Biochemist: The target is the terminase ATPase subunit N-terminal domain-containing protein from Bacteroidota: MAKEKTTTRAKSGANKEAQKEHAYYLFMSKIPQKEIASRVGVTEKTVTKWKDEGGWEAKRAAKTISMDELVTKALGKINELLDSPEFNADSFSKAVAQLKSLKTSNTVDDEIMTFMSFQNFLIQNRINEGLTEEFIKQVVRQQDNYIQIRLGNG

The starting minibinder is: MSLFFTMRLFERFLDELSESAEDFKRRLRRTGDRRRATRELVRSVKRAVKRFVRRLDEARRRLL

Co-folded model of the target and the binder:
């Protein structure tokens, strides 16, 4: 007999915003939309709505392309300044400040990327034969819980 | 090479460059010798670039 799992959809708006923000970070980490919905606790339709309203695809494309390009452009600019016969310390300081401001570092982004790296490590590197798919799923669930707490109320 | 690891190396590199710029400002304030302070800044930045490139190469080799 299937016990009805009551949908507690009447959750507060604060929880909804934390779910949306969590879904955004997962999307930026290239998690498939179906998996995002399951992990965040919403429908795929909801994720699609958020994605379209927020322009997430365009933002992800820009961020993904820009990291390797940022490193390349930064090295090119620094080398250009070093090779200039008129090296100017003030120009150098301004260039470094510009490069640092372009890095949109967010501690939650860093944490999600670290969690993703660890998840991949567990999947790809069989450290011991007791490492099950269910164990890895539980690790992911706790990581998701941690992120939602960080985004909801800290 | 993971994007995360590249970001960490790049962030470290930018921090080293910022430290070099602050050292330049301190030396210029203390001595007034702009030419010497600039030479030391250039030398410091070149070392930071070499370290960053070396660390990036080492990280790439470990993945192969």
């Amino acid at each position: 007999m299937a016990k009805e799992k009551t949908t507690t959809r009447a959750k507060s708006g604060a929880n909804k915003e934390a779910q949306k923000e969590h879904a955004y970070y997962l999307f930026m980490s290239k998690i498939p939309q179906k998996e995002i919905a399951s992990r965040v606790g919403v429908t795929e339709k909801t994720v699609t709505k958020w994605k379209d309203e927020g322009g997430w695809e365009a933002k992800r494309a820009a961020k993904t392309i820009s990291m390797d390009e940022l490193v390349t452009k930064a090295l090119g600019k620094i080398n250009e300044l070093l090779d200039s016969p008129e090296f100017n310390a003030d120009s150098f300081s301004k260039a470094v400040a510009q490069l640092k401001s372009l890095k949109t570092s967010n501690t939650v982004d860093d944490e999600i990327m670290t969690f993703m790296s660890f998840q991949n490590f567990l999947i790809q590197n069989r450290i011991n034969e007791g490492l099950t798919e269910e164990f890895i799923k539980q690790v992911v669930r706790q990581q998701d819980n941690y992120i939602q707490i960080r985004l909801g109320n800290g | 090479m993971s994007l995360f690891f590249t970001m960490r190396l790049f962030e470290r590199f930018l921090d080293e460059l910022s430290e070099s710029a602050e050292d330049f400002k301190r030396r210029l304030r203390r001595t007034g010798d702009r030419r010497r302070a600039t030479r030391e800044l250039v030398r410091s930045v070149k070392r930071a670039v070499k370290r960053f490139v070396r660390r990036l190469d080492e990280a790439r080799r470990r993945l192969l």

All structures and binding effects here are computed, and would need experiments to confirm them.

The first candidate swaps binder residues L to F at position 3 and M to N at position 7. In the first helix, both touch target M67, and M7 also reaches target M113. Is that a predicted step backward?

Structural biologist: Yes, predicted binding worsens, and the binder cannot be placed reliably. Polar asparagine may suit those methionines poorly, though the bulkier phenylalanine could also be responsible.

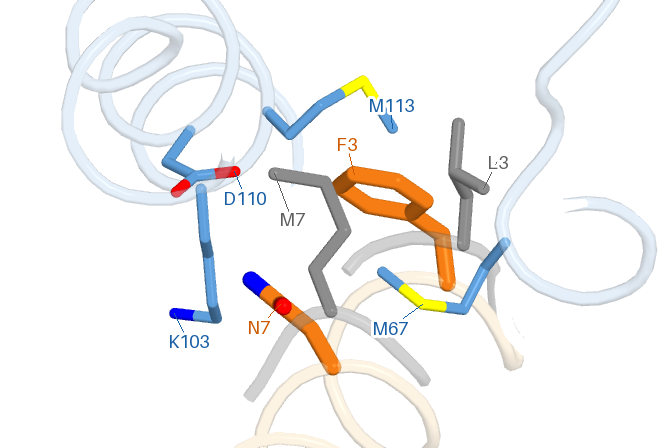
L to F at 3 and M to N at 7 near target M67 and M113, with old side chains gray, new ones orange and target residues blue. Only one of the repeated predictions is pictured each time, with dashes for its possible hydrogen bonds; only those that persist from model to model count as bonds in the text.

Biochemist: Take A to E at position 59, in the second helix, where alanine has no consistent target contact. Would that mature the computed affinity?

Structural biologist: No, it stays about flat, although the binding geometry is uncertain. The added charge probably lies too far from the target to matter. We keep the parent sequence, the best design so far.

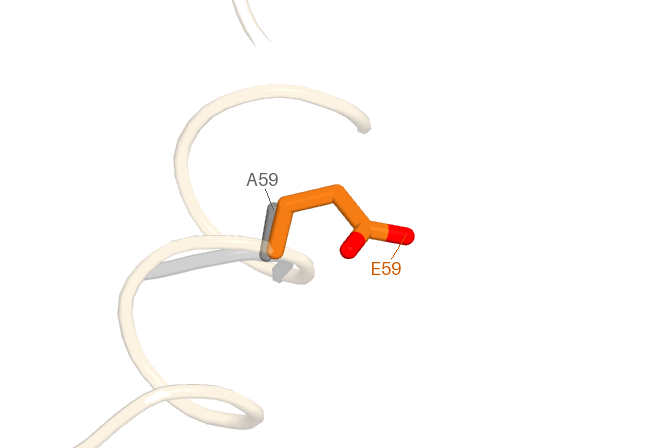
A to E at 59, overlaid on the earlier pose, with no target residue nearby.

Biochemist: Would you expect F to W at position 24, which rests against target A89, to loosen the hold?

Structural biologist: No, the predicted hold is essentially unchanged, so the parent stays. Tryptophan still meets A89, while the binder shifts to bring F10 against target M67 and A21 against target S93. The larger ring seems tolerated without being useful.

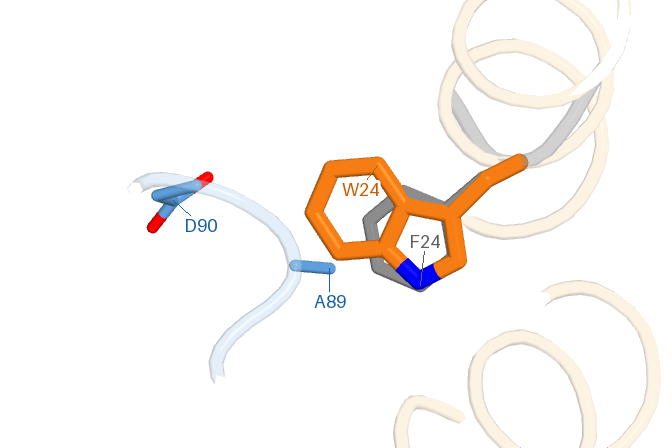
F to W at 24 beside target A89 and D90, with the old binder overlaid on the new pose.

Biochemist: Binder T6 only grazes target V71. Is predicted binding lost with T to F at position 6?

Structural biologist: Yes, it declines, and no dependable arrangement emerges. There may be too little room for a ring at this edge of the interface.

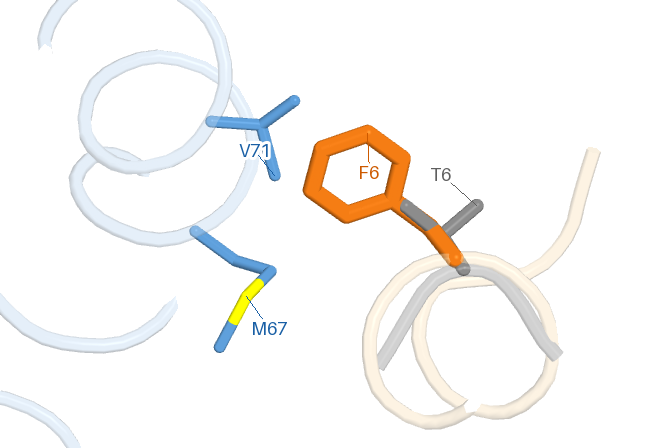
T to F at 6 near target M67 and V71, overlaid on the earlier pose.

Biochemist: Any computed penalty from F to S at position 4, where the ring lies against target M113?

Structural biologist: Yes, a penalty, with the docking left uncertain. Aromatic rings pair well with methionine, and small, polar serine presumably cannot cover the same surface.

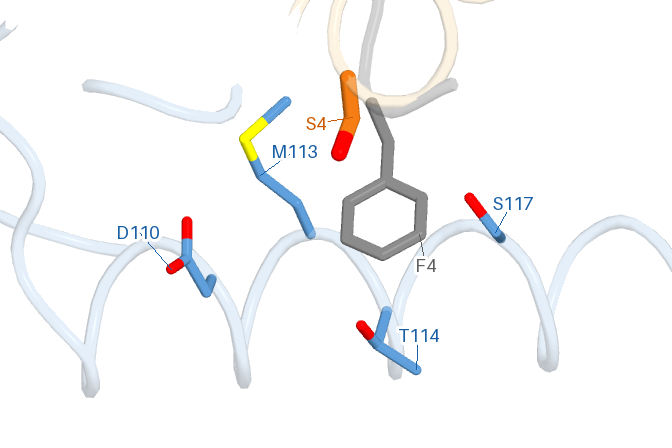
F to S at 4 near target D110, M113, T114 and S117, overlaid on the earlier pose.

Biochemist: Binder L14 nestles against target L99 and K100. Would L to D at position 14 be a step backward in the model?

Structural biologist: Yes, predicted binding worsens, without a trustworthy placement. The lysine might seem to invite an acid, but leucine probably uses its hydrocarbon stem, and burying a charge beside L99 would be costly.

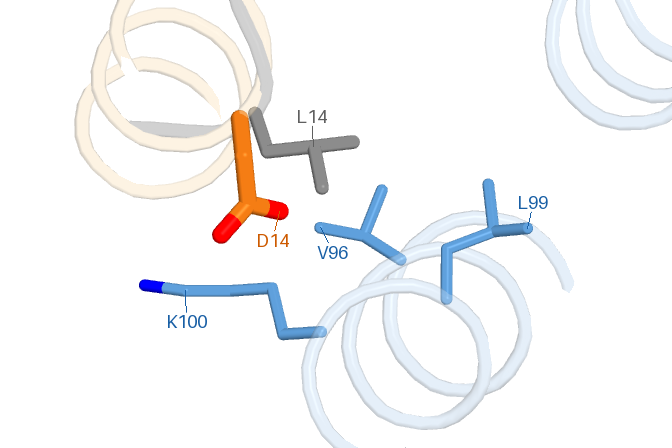
L to D at 14 near target V96, L99 and K100, overlaid on the earlier pose.

Biochemist: Consider E to D at position 11, where glutamate forms a salt bridge with target K103, plus L to A at position 14, beside target L99 and K100. Is that predicted to mature affinity?

Structural biologist: No, it erodes computed affinity, and the complex is poorly defined. Both side chains get shorter, which could strain the bridge or leave a hydrophobic gap.

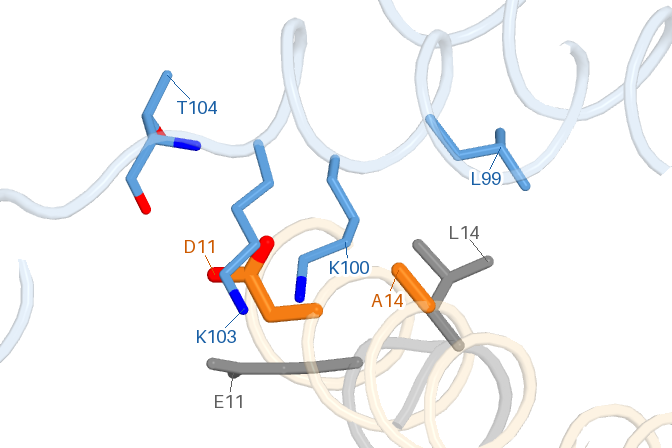
E to D at 11 and L to A at 14 near target L99, K100 and K103.

Biochemist: Binder F10 covers target L70, V71 and A74. Would you expect F to I at position 10, with L to M at position 14 against target L99 and K100, to loosen the hold?

Structural biologist: Yes, the modelled hold loosens, and the fit becomes unclear. Both replacements are hydrophobic, so shape probably matters here too, though I cannot separate their effects.

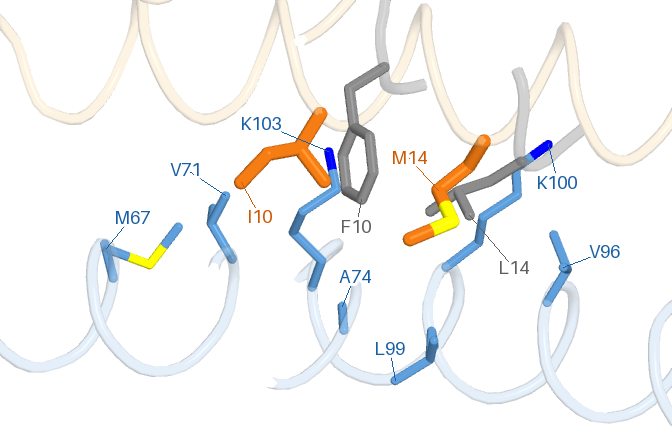
F to I at 10 and L to M at 14 near target V71, A74, L99 and K100.

Biochemist: Is predicted binding lost with M to Q at position 7 and K to M at position 46? The methionine touches target M67 and M113, and the lysine leans on target L82.

Structural biologist: Yes, it declines, with no convincing orientation. Another amide at 7 hints that this spot prefers a nonpolar side chain, but again a second swap clouds the inference.

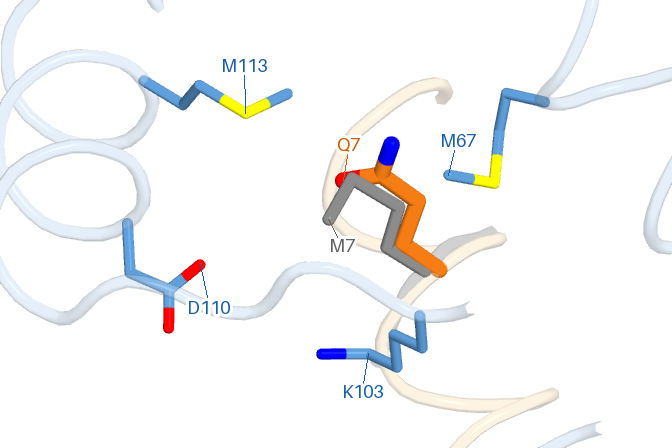
M to Q at 7 near target M67 and M113, overlaid on the earlier pose.

Biochemist: Any computed penalty from L to W at position 14, the leucine against target L99 and K100?

Structural biologist: Yes, a penalty, and the binder's placement is doubtful. Tryptophan is hydrophobic but probably too bulky for a space that fits leucine.

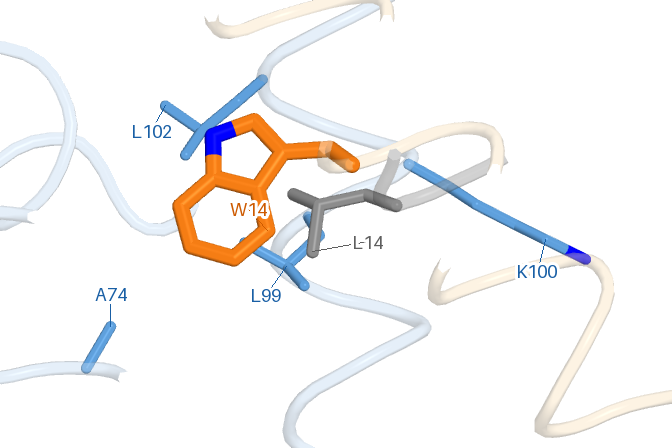
L to W at 14 near target A74, L99, K100 and L102.

Biochemist: Binder L3 touches target M67, and binder S18 hydrogen-bonds to target K100. Would L to M at position 3 with S to A at position 18 be a predicted step backward?

Structural biologist: Yes, computed binding worsens, and no clear complex forms. Alanine lacks the hydroxyl for that bond and methionine is more flexible than leucine, so either could contribute.

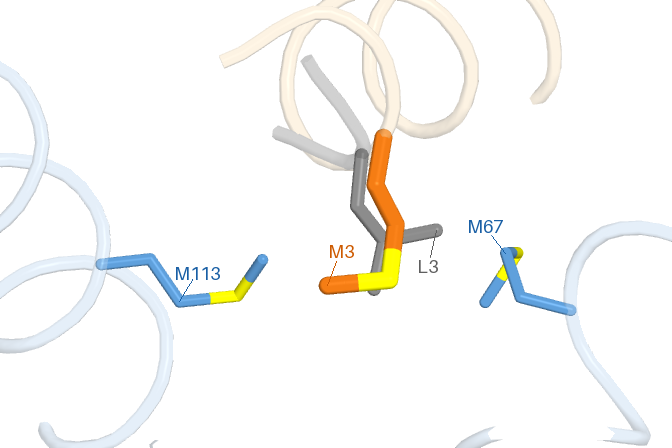
L to M at 3 near target M67 and M113, overlaid on the earlier pose.

Biochemist: Would L to E at position 14, again at target L99 and K100, mature the predicted affinity?

Structural biologist: No, it erodes it, leaving the geometry unresolved. Reaching farther than aspartate does not rescue an acid. Together, the swaps here suggest a need for both leucine's nonpolar character and its shape.

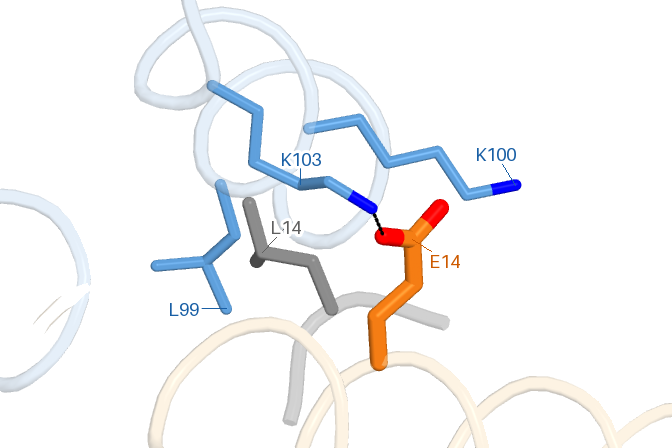
L to E at 14 near target L99, K100 and K103.

Biochemist: Binder F5 makes no lasting target contact. Would you expect F to W at position 5 to loosen the hold?

Structural biologist: No, it tightens the predicted hold, and this becomes the parent sequence. Tryptophan has no steady partner in this candidate either, so the contacts don't explain the gain.

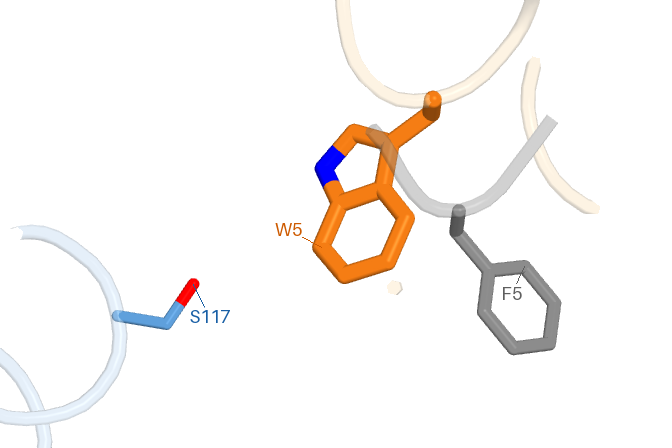
F to W at 5 near target S117.

Biochemist: In the second helix, V45 sits against target L82 and F92. Is predicted binding lost with V to A at position 45?

Structural biologist: No, it's gained, and the swap carries forward. Alanine keeps both contacts. Binder V42 settles against L82 and K46 forms a salt bridge with target D83, while S18 loses its bond to target K100. A smaller side chain may let the helix seat better, and alanine also favors helices.

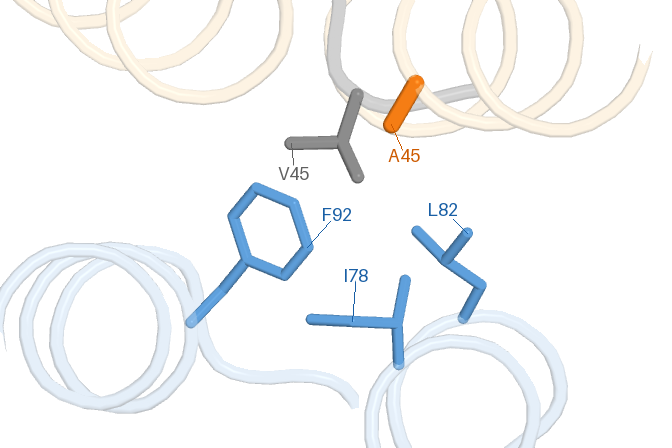
V to A at 45 near target I78, L82 and F92.

Biochemist: Any computed penalty from L to D at position 3, which touches target M67, with A to I at position 45, which touches target L82 and F92?

Structural biologist: Yes, a large one. D3 hydrogen-bonds to target T64 but lies near target D68, a likely repulsion. I45 adds target F87 to its contacts, and binder F13 replaces L17 against target I78, while the K46 bridge to target D83 disappears. Charge, crowding or both may be responsible.

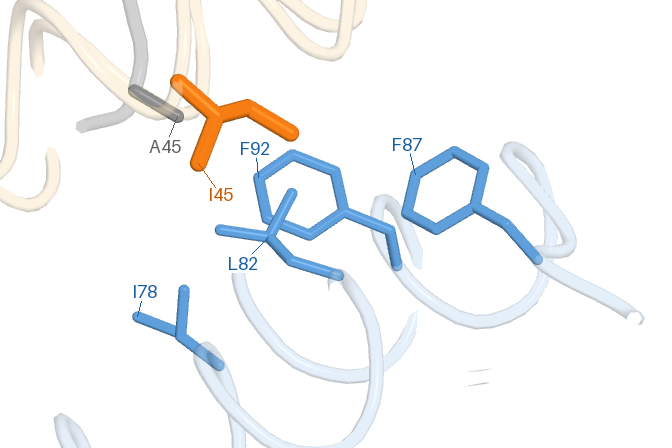
A to I at 45 near target I78, L82, F87 and F92.

Biochemist: Now L to P at position 3, the leucine on target M67, with E to S at position 11, where glutamate has no stable contact in the current parent. A predicted step backward?

Structural biologist: No, a step forward in the model, and both swaps stay. P3 meets target K63 and T64, and S11 hydrogen-bonds to target K103. Binder S2 engages the target's M28 backbone and S29, and F4 reaches target Y25, though T6 leaves target M67. Proline is often comfortable at a helix's start and may position this end well, but serine could share the credit.

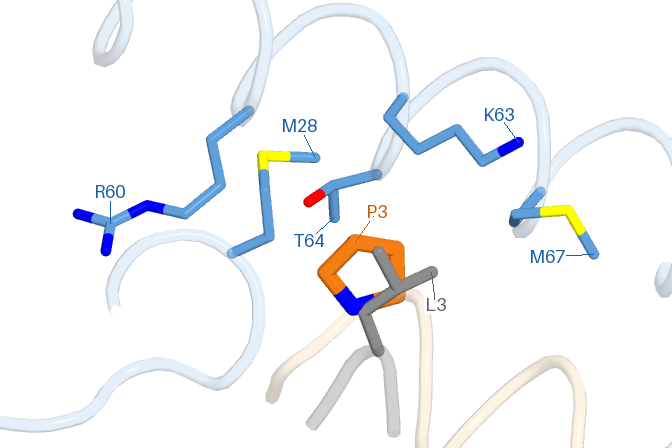
L to P at 3 near target M28, K63, T64 and M67.

Biochemist: Would S to H at position 2 with F to I at position 4 mature the computed affinity? The serine bonds to the target's M28 backbone and touches S29 and K30, while the ring contacts target Y25, M28, S29, D109 and M113.

Structural biologist: No, it erodes it. H2 merely brushes S29, and I4 touches only target M113 and S117. Binder R8 also loses its salt bridge and hydrogen bonds at target D110 and T114. The small hydroxyl and broad ring probably help anchor this end, though their shares are unknown.

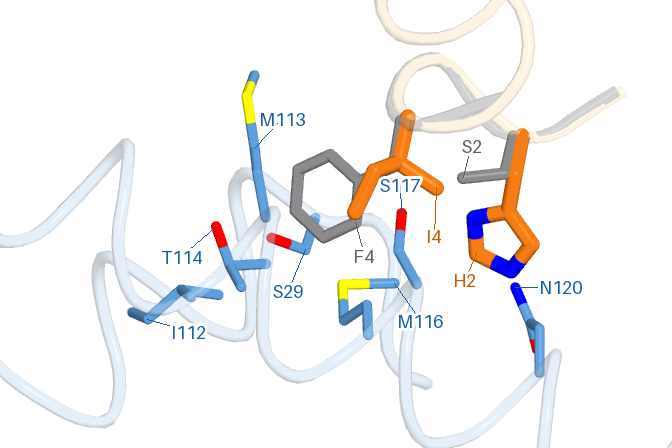
S to H at 2 and F to I at 4 near target S29, M113 and S117, with the old binder overlaid on the new pose.

Biochemist: Would you expect M to P at position 1 with F to W at position 13 to loosen the hold? The methionine skims target K30 and T64, and the phenylalanine rests on target L75.

Structural biologist: No, the predicted hold tightens, giving a new parent sequence. P1 hardly touches K30, while W13 spreads across target A74, L75 and I78. Binder T6 regains target M67, and M7 loses contact with target K103. Wider hydrophobic coverage is a plausible cause, but proline's part isn't isolated.

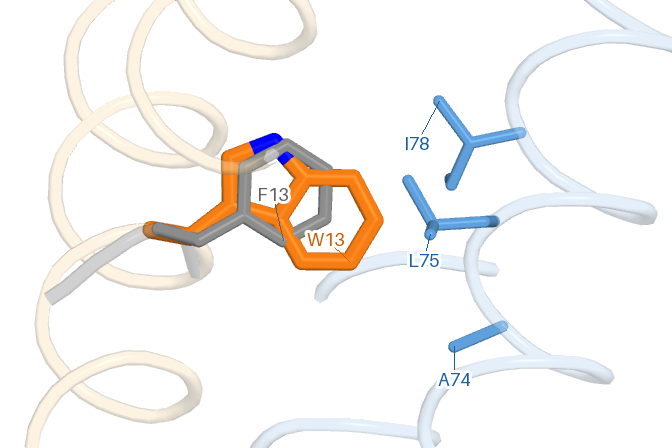
F to W at 13 near target A74, L75 and I78.

Biochemist: Is predicted binding lost with P to K at position 3, which lies against target K63, and L to F at position 64, at the binder's tail without a steady contact?

Structural biologist: Yes, it declines. K3 forms a salt bridge with target D110, and F64 finds no partner. Binder M7 gains target T107, and F10 and S11 engage target K103, but S2 leaves target M28 and S29, and F4 leaves target Y25. Losing that anchorage may outweigh the new bridge, although the tail swap could matter too.

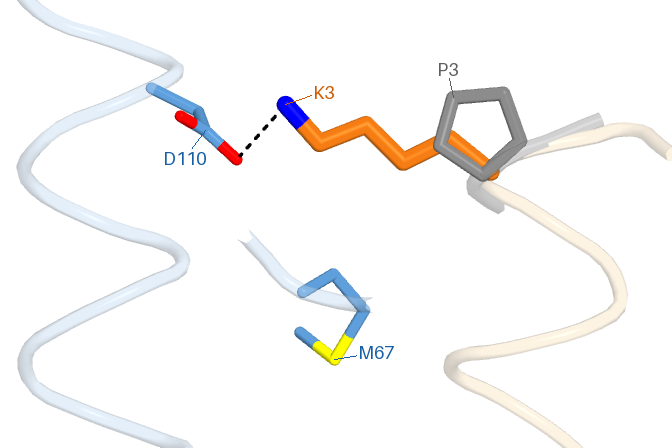
P to K at 3 near target M67 and D110, with the old binder overlaid on the new pose.

Biochemist: Which design comes out best overall?

Structural biologist: The one carrying P1, P3, W5, S11, W13 and A45. It is predicted to bind far better than the start, with a well-defined interface: PSPFWTMRLFSRWLDELSESAEDFKRRLRRTGDRRRATRELVRSAKRAVKRFVRRLDEARRRLL

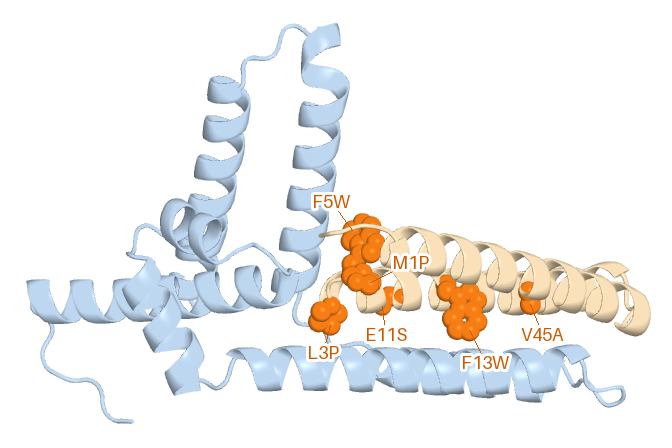
The final complex, with the target pale blue, the binder pale orange and changed side chains as orange spheres.

Biochemist: So what does this target want from a binder?

Structural biologist: The predictions favor a closely fitted hydrophobic core. In the first helix, that means M7 on target M67, aromatic F10 on L70, V71 and A74, broad W13 on A74, L75 and I78, L14 on L99 and K100, and L17 on I78, F92 and V96. In the second, small A45 joins L41 and V42 at the target's L82, F87 and F92 patch, while F52 covers V71 and L75.

At the binder's N-terminus, they favor S2 bonding to the target's M28 backbone, proline at 3, and aromatic F4 against target Y25, M28 and M113, which W5 also touches in the final model. Binder R8, D15, K46 and R60 add salt bridges to target D110, K100, D83 and D68, respectively.

They disfavor acids or tryptophan at 14, serine at 4 and phenylalanine at 6. On evidence from paired swaps only, they also argue against amides at 7, charges at 3 and isoleucine at 45.